User: A methionine at the very start of the target chain joins a mostly helical binding site. The target is a bacterial DUF3791 domain-containing protein, and the minibinder has 94 residues.

Target: MTNEMKFFLFLIERYAAAKDRLTGDVLREWDERGVTQRIFNNYETYHQERLENAFEDIDSLLTTGRHAW

Starting binder: DIKELLKRALEELEASNPEASIEVLKELAEKLKPLIKDEARKEAFEKEMDKALEKAVSETDPRNKQFKLVKFFLYLKDRHEDHGDFDVRDLFKQ

Backbone model:
Amino acid sequence: MTNEMKFFLFLIERYAAAKDRLTGDVLREWDERGVTQRIFNNYETYHQERLENAFEDIDSLLTTGRHAW
Amino acid sequence: DIKELLKRALEELEASNPEASIEVLKELAEKLKPLIKDEARKEAFEKEMDKALEKAVSETDPRNKQFKLVKFFLYLKDRHEDHGDFDVRDLFKQ
Repeated sequence: MTNEMKFFLFLIERYAAAKDRLTGDVLREWDERGVTQRIFNNYETYHQERLENAFEDIDSLLTTGRHAW
Repeated sequence: DIKELLKRALEELEASNPEASIEVLKELAEKLKPLIKDEARKEAFEKEMDKALEKAVSETDPRNKQFKLVKFFLYLKDRHEDHGDFDVRDLFKQ
């Protein structure tokens, strides 16, 4: 499994834990909002950021369709 | 054994073995299906799993294929209520 894939698993698990949700429910929401692939493809940015910054950006994508920055 | 299948699925995904991953995930889905008591939910589960599997099998780009298989695994993992006995993060410590 690629580092990108390992990081995606880590990211969604940590995001789900931070939101007190099941990972599968988070994944369903990300797919419904059409952002899952964008989050996965943003590996280079997210893996270098603080986790809280990545969560802020994901929340922005979910609410506005745009990156927080 | 569902716990063993979860472990094998993650091991095959980690090794980037898409054909083996597909086979283990199919077996896992079949073992989870009888746990769903409601017939409508069972039918929805079957349709969603068939659709997810077809998309993964037909995907030609190896990166996108792996991504679809990981998503399929995460969906199945949450359906098994003892996922607390198996922490996927243990495999990322390597």

How should I read the comparisons?

Model: Every structure and every shift in binding is computed from modelled interfaces, not measured. Each step mutates the binder and is compared with the baseline, the best design so far.

User: What happens with glutamate in place of Phe67 and glutamine in place of Phe92? Phe67 rests against the target's Met5, Phe8, Thr36 and Phe40, and Phe92 against its Lys6 and Leu9.

Model: The design ranks lower, with no reliable binding pose. Polar side chains probably suit these largely hydrophobic patches poorly.

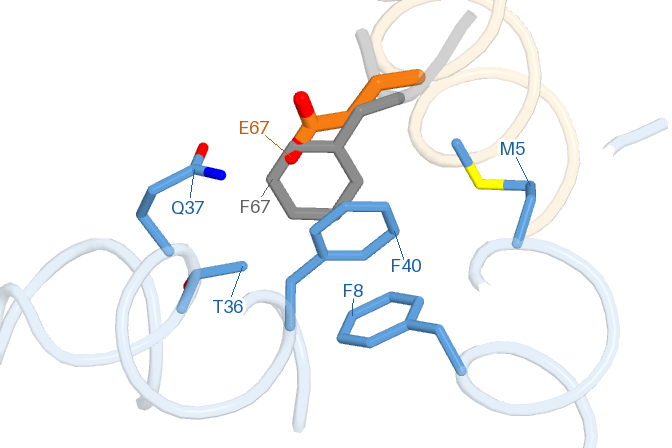
Glutamate (orange) in place of Phe67 (gray), with the target's Met5, Phe8 and Phe40 (blue). The close-ups each come from a single predicted structure, whose polar contacts are dashed; the discussion ignores those that don't recur across predictions.

User: And lysine in place of Glu14, with phenylalanine in place of Arg63? Glu14 hydrogen-bonds to the target's Met1 backbone and pairs with Lys6; Arg63 grazes Glu4, Met5 and Phe40.

Model: Lower, and the pose is uncertain. Lysine might repel the target's Lys6, though either mutation could be responsible.

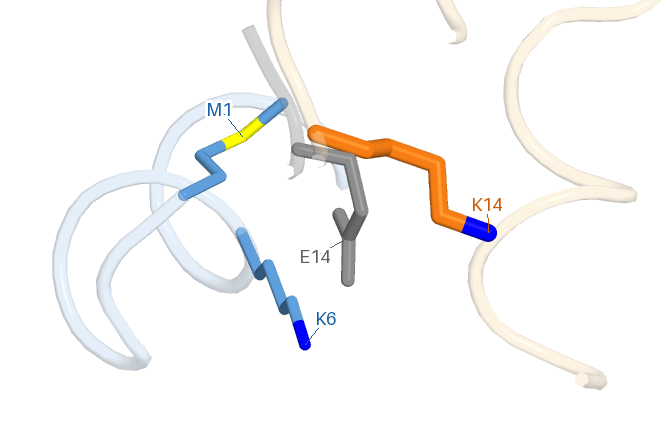
Lysine in place of Glu14, with target Met1 and Lys6.

User: Ser16 hydrogen-bonds to the target's Met1 backbone, and Leu74 touches its Leu9, Thr23 and Leu27. What about aspartate in place of Ser16 and threonine in place of Leu74?

Model: The rank is about level, so the baseline stays. Aspartate keeps the bond, and threonine still reaches Thr23 and Leu27. The binder's Phe67 and Val70 leave Met5. A smaller residue seems tolerable at 74.

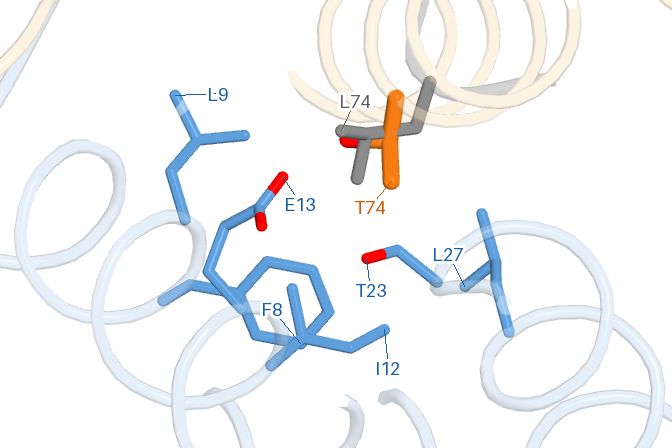
Threonine in place of Leu74, with target Leu9, Thr23 and Leu27.

User: What of phenylalanine in place of Glu14 and leucine in place of Ser16, both bonded to the target's Met1?

Model: That ranks lower and yields no dependable pose. Neither new side chain can hydrogen-bond, which may matter beside the target's chain end.

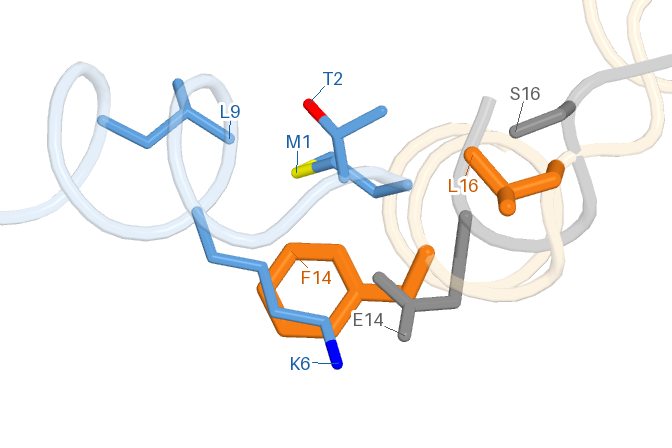
Phenylalanine in place of Glu14 and leucine in place of Ser16, with target Met1 and Lys6.

User: Val70 lies against the target's Met5 and Leu9. Suppose there is phenylalanine in place of Val70, and arginine in place of Leu74, which shares Leu9?

Model: The pair ranks lower, without a trustworthy pose. Added bulk and a charge may be too much for this hydrophobic stretch.

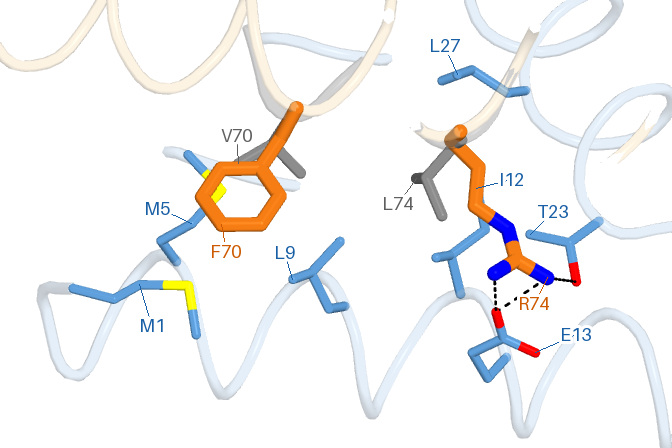
Phenylalanine in place of Val70 and arginine in place of Leu74, with target Met5, Leu9 and Leu27.

User: How about glutamate in place of the lightly engaged Arg63, and serine in place of Asp78, which bonds to the target's backbone at Thr23 and Gly24?

Model: This ranks higher and becomes the baseline. Glu63 brushes the target's Phe40, and Ser78 keeps the Gly24 bond. Serine may hold that backbone without the cost of burying a charge, but the credit cannot be divided.

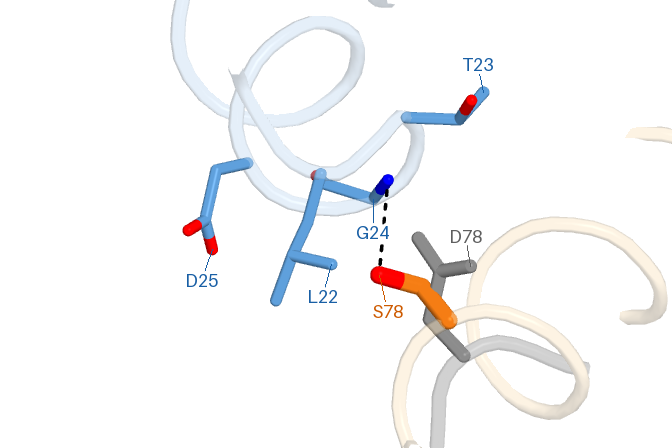
Serine in place of Asp78, with target Thr23 and Gly24.

User: What about lysine in place of Glu14, now making only its backbone bond to the target's Met1, plus lysine in place of Glu48, which skims Arg28?

Model: The rank falls far lower, and no pose is convincing. Both charge reversals could bring repulsion, from the target's Lys6 and Arg28.

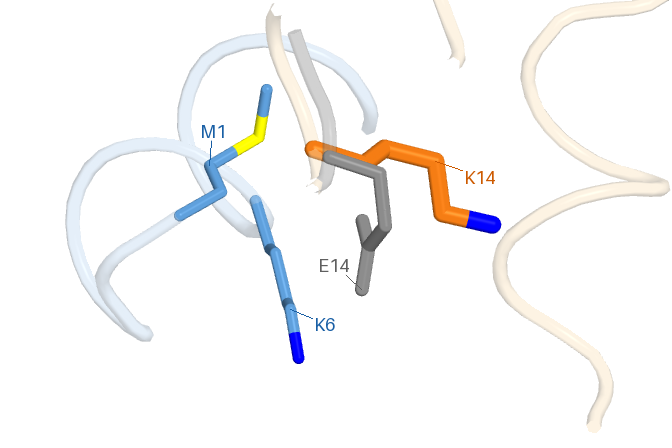
Lysine in place of Glu14, with target Met1 and Lys6.

User: And phenylalanine in place of Ser16, the Met1 bonding partner, with tyrosine in place of Phe67, currently on the target's Met5, Phe8 and Phe40?

Model: It ranks lower. Phe16 leans on Met1 and Thr2 but loses the hydrogen bond, while Tyr67 retains only Phe40. The extra hydroxyl may sit badly in that hydrophobic patch.

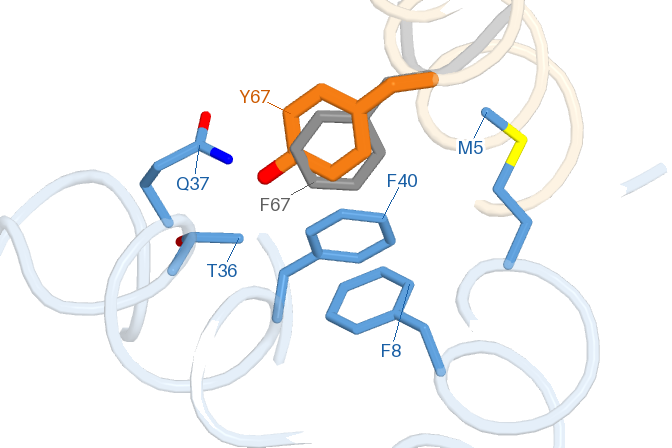
Tyrosine in place of Phe67, with target Met5, Phe8 and Phe40.

User: Arg79 sits near a like charge, the target's Arg28, and Leu74 spans its Leu9, Thr23 and Leu27. What comes of valine in place of Leu74 and phenylalanine in place of Arg79?

Model: The design ranks far higher, and both mutations enter the baseline. Val74 keeps Thr23 and Leu27. Phe79 has no lasting target contact, but the binder's loop residue Phe86 now settles on Gly24, Asp25 and Arg28. Removing the repulsion may let that loop approach, though neither mutation is tested alone.

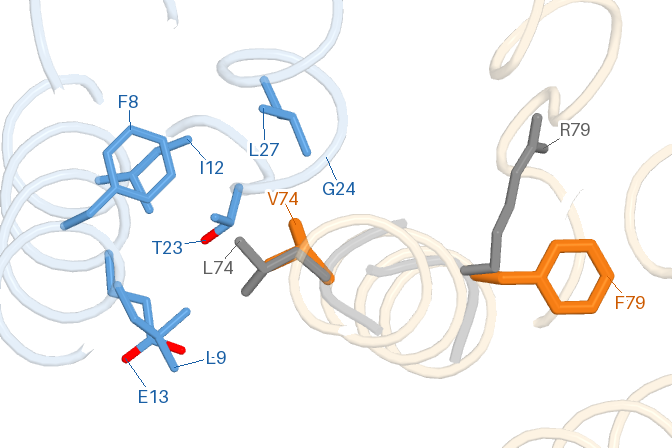
Valine in place of Leu74 and phenylalanine in place of Arg79, with target Thr23, Gly24 and Leu27.

User: What about arginine in place of Lys31, which has no regular target contact, and glutamate in place of that Phe86?

Model: Far lower. Neither new residue holds the target, and the binder's Asp87 loses a backbone hydrogen bond to Arg28. The ring may have been anchoring the loop.

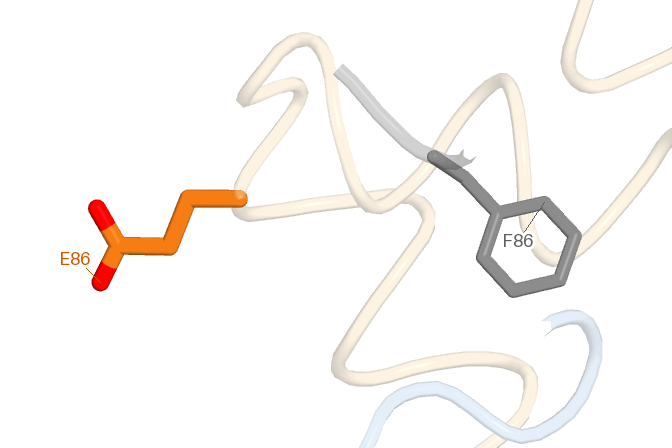
Glutamate in place of Phe86, with the old binder overlaid on the new pose and no target residue near enough to draw.

User: Lys71 touches the target's Leu27 and forms a salt bridge with Asp31; Tyr75 covers Gly24 and Leu27. What about glutamate in place of Lys71 and isoleucine in place of Tyr75?

Model: Together they rank far lower. Glu71 still touches Leu27 but faces Asp31 with the same charge, and Ile75 hardly reaches Leu27. Repulsion and thinner packing probably both contribute.

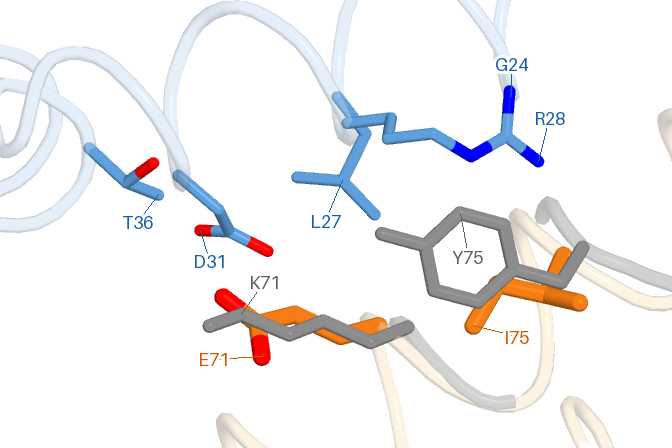
Glutamate in place of Lys71 and isoleucine in place of Tyr75, with target Gly24, Leu27 and Asp31.

User: And glycine in place of Asp85, which stays off the target, with glutamate in place of Phe86, lying over Gly24, Asp25 and Arg28?

Model: This too ranks far lower. Neither engages the target, and the binder's Asp87 bond disappears. Glycine may loosen the loop further.

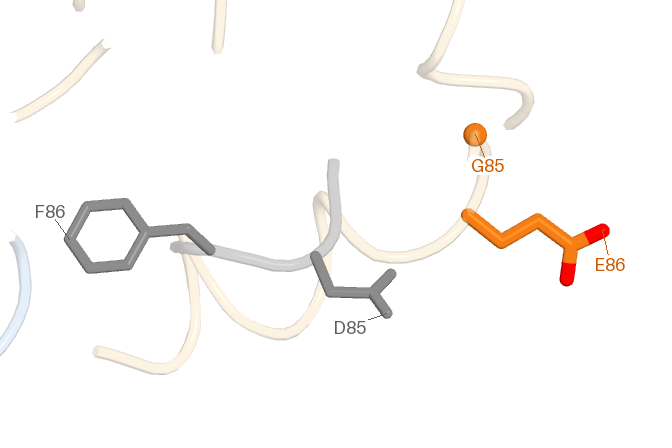
Glycine in place of Asp85 and glutamate in place of Phe86, with the old binder overlaid on the new pose and no target residue close enough to show.

User: Leu13 just reaches the target's Met1. What if methionine in place of Leu13 accompanies glutamate in place of Phe86?

Model: The result ranks far lower. Met13 gains a backbone bond to Met1, and the binder's Glu14 regains Lys6, but these apparently cannot offset the lost loop contacts.

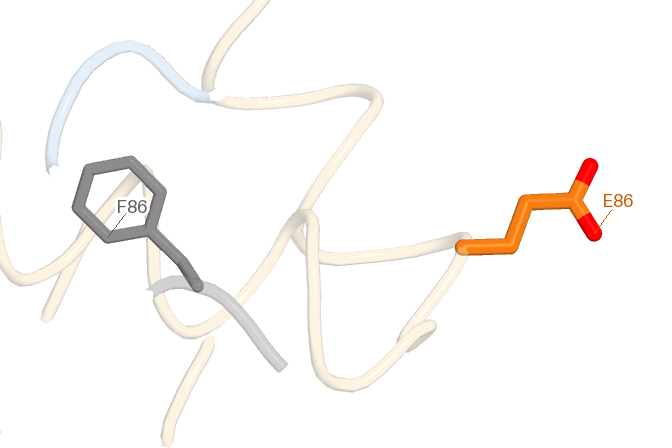
Glutamate in place of Phe86, with the old binder superimposed on the new pose and no target residue within drawing range.

User: What about glutamine in place of Lys71, partner to the target's Asp31, and valine in place of Asp82, which touches its Leu22?

Model: They rank far lower. Gln71 keeps Leu27 and Val82 keeps Leu22, but the salt bridge is gone. With the glutamate result, this suggests position 71 favors a positive charge.

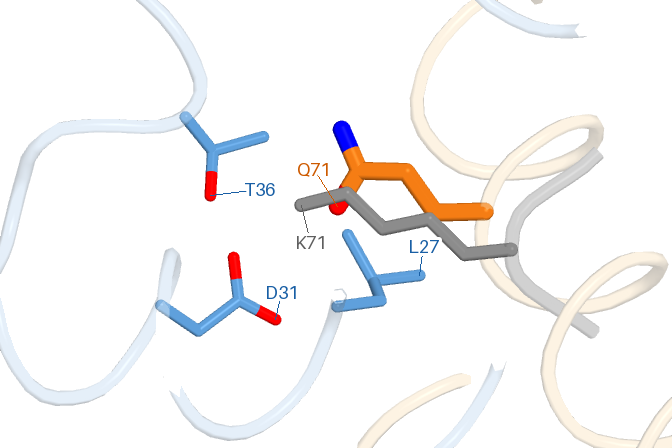
Glutamine in place of Lys71, with target Leu27 and Asp31.

User: Next is tryptophan in place of Phe67, on the target's Met5, Phe8 and Phe40, with proline in place of Asp87, backbone-bonded to its Arg28.

Model: That lands far lower. Trp67 keeps all three contacts and adds Thr36, while Pro87 loses the bond. Proline's rigidity and missing backbone NH may disrupt the loop, so tryptophan's own effect is unclear.

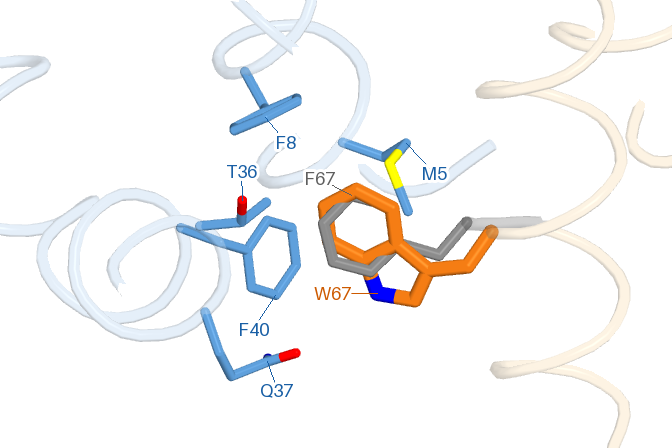
Tryptophan in place of Phe67, with target Met5, Phe8, Thr36 and Phe40.

User: And valine in place of Phe72, which has no stable target contact, alongside glutamate in place of Phe86, the ring on the target's Arg28?

Model: It ranks lower. Both new residues stay off the target, and the binder's Asp87 bond again breaks. The contacts do not explain why this drop is milder than the others with Glu86.

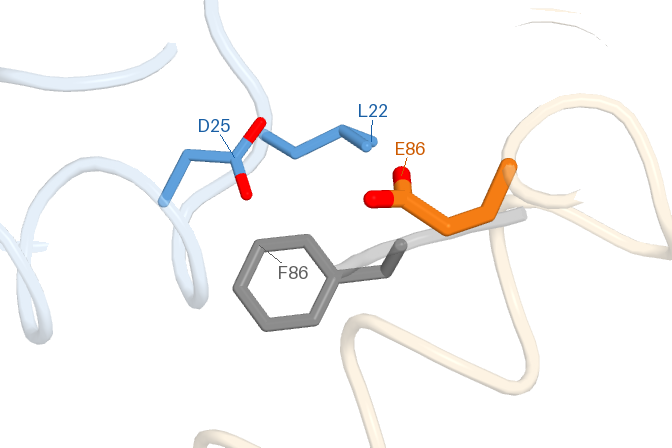
Glutamate in place of Phe86, with the old binder overlaid on the new pose, and target Leu22 and Asp25.

User: What about leucine in place of Phe67 and valine in place of Phe86, whose rings reach the target's Phe40 and Arg28 respectively?

Model: The rank drops far lower. Leu67 keeps Met5 and Phe8 but misses Phe40, and Val86 only grazes Leu22 and Arg28. Being hydrophobic seems insufficient without a ring's reach.

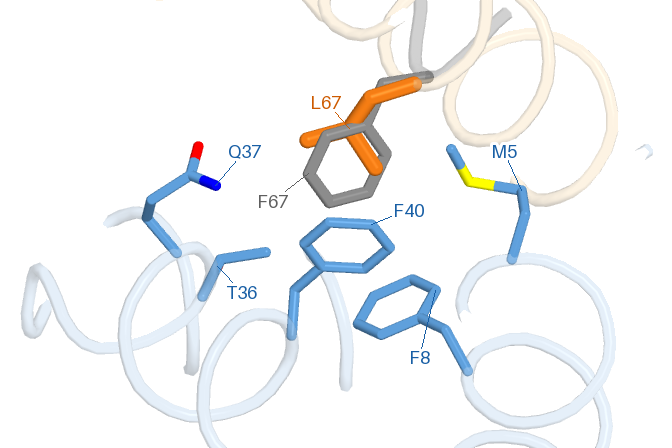
Leucine in place of Phe67, with target Met5, Phe8 and Phe40.

User: Tyr75 and Phe86 both touch the target's Gly24. How do methionine in place of Tyr75 and valine in place of Phe86 fare?

Model: Far lower. Met75 only skims Leu27 and Arg28, and Val86 makes no lasting contact. Flat rings probably cover the surface around a glycine better.

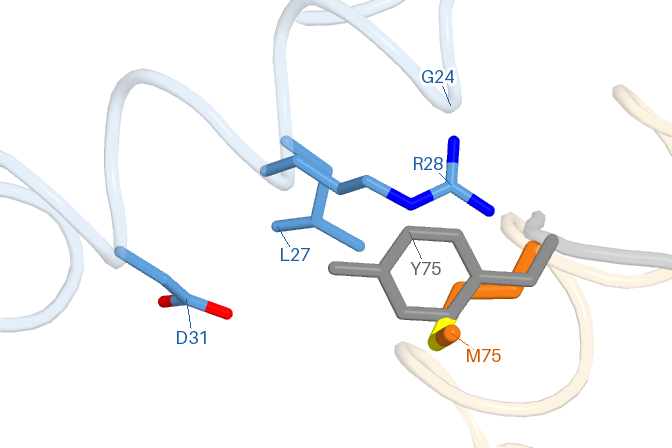
Methionine in place of Tyr75, with target Gly24, Leu27 and Arg28.

User: And methionine in place of Gln66, which rests on the target's Met1, with glutamate in place of Asp90, which makes no consistent contact?

Model: The design ranks lower. Met66 touches Met1 and Met5 only lightly, and Glu90 stays clear. The binder's Leu13 and Val70 pick up Met1, so the contacts offer no clear explanation.

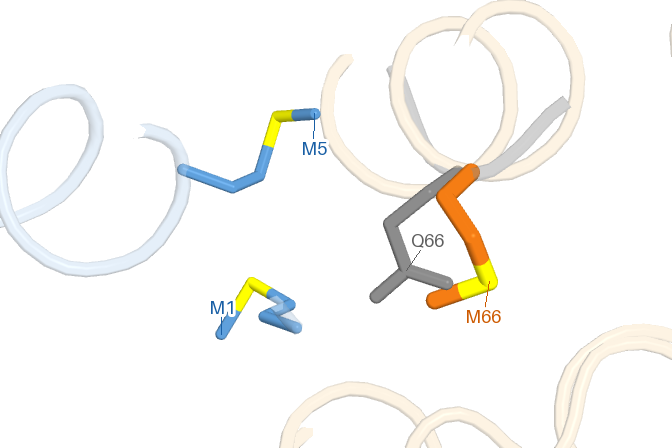
Methionine in place of Gln66, with target Met1 and Met5.

User: Which design is best overall, and what does this target want?

Model: The best carries Glu63, Val74, Ser78 and Phe79. It ranks far higher than the start, with a confidently predicted interface.

Final binder: DIKELLKRALEELEASNPEASIEVLKELAEKLKPLIKDEARKEAFEKEMDKALEKAVSETDPENKQFKLVKFFVYLKSFHEDHGDFDVRDLFKQ

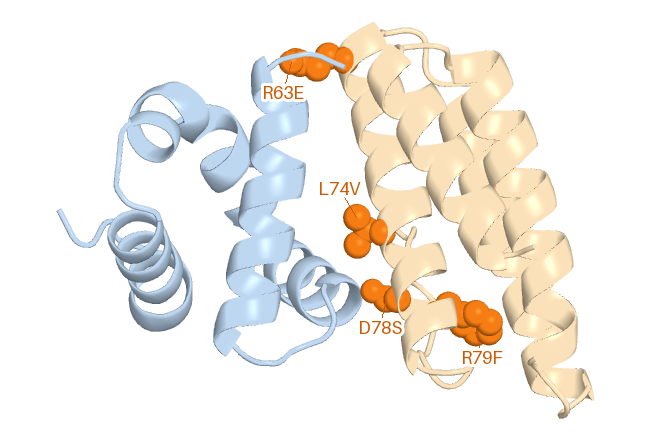
The final complex, with the target pale blue, the binder pale orange and the mutated side chains as orange spheres.

Because mutations come in pairs, each position's role is inferred. Along the binder's fourth helix, the predictions favor phenylalanine at 67 against the target's Met5, Phe8 and Phe40, compact hydrophobic residues at 70 and 74, lysine at 71 opposite Asp31, tyrosine at 75 over Gly24 and Leu27, and serine at 78 bonding to the Gly24 backbone. Beyond that helix, they favor phenylalanine at 86 across the target's Gly24, Asp25 and Arg28, with the backbone at 87 free to bond to Arg28. Near the target's Met1, they favor glutamate at 14 and a small polar residue at 16.

They argue against positive charge near the target's Arg28 or Lys6, losing the positive charge opposite its Asp31, charge in its hydrophobic patches, proline at binder position 87, and smaller residues replacing the binder's rings at 67, 75 and 86.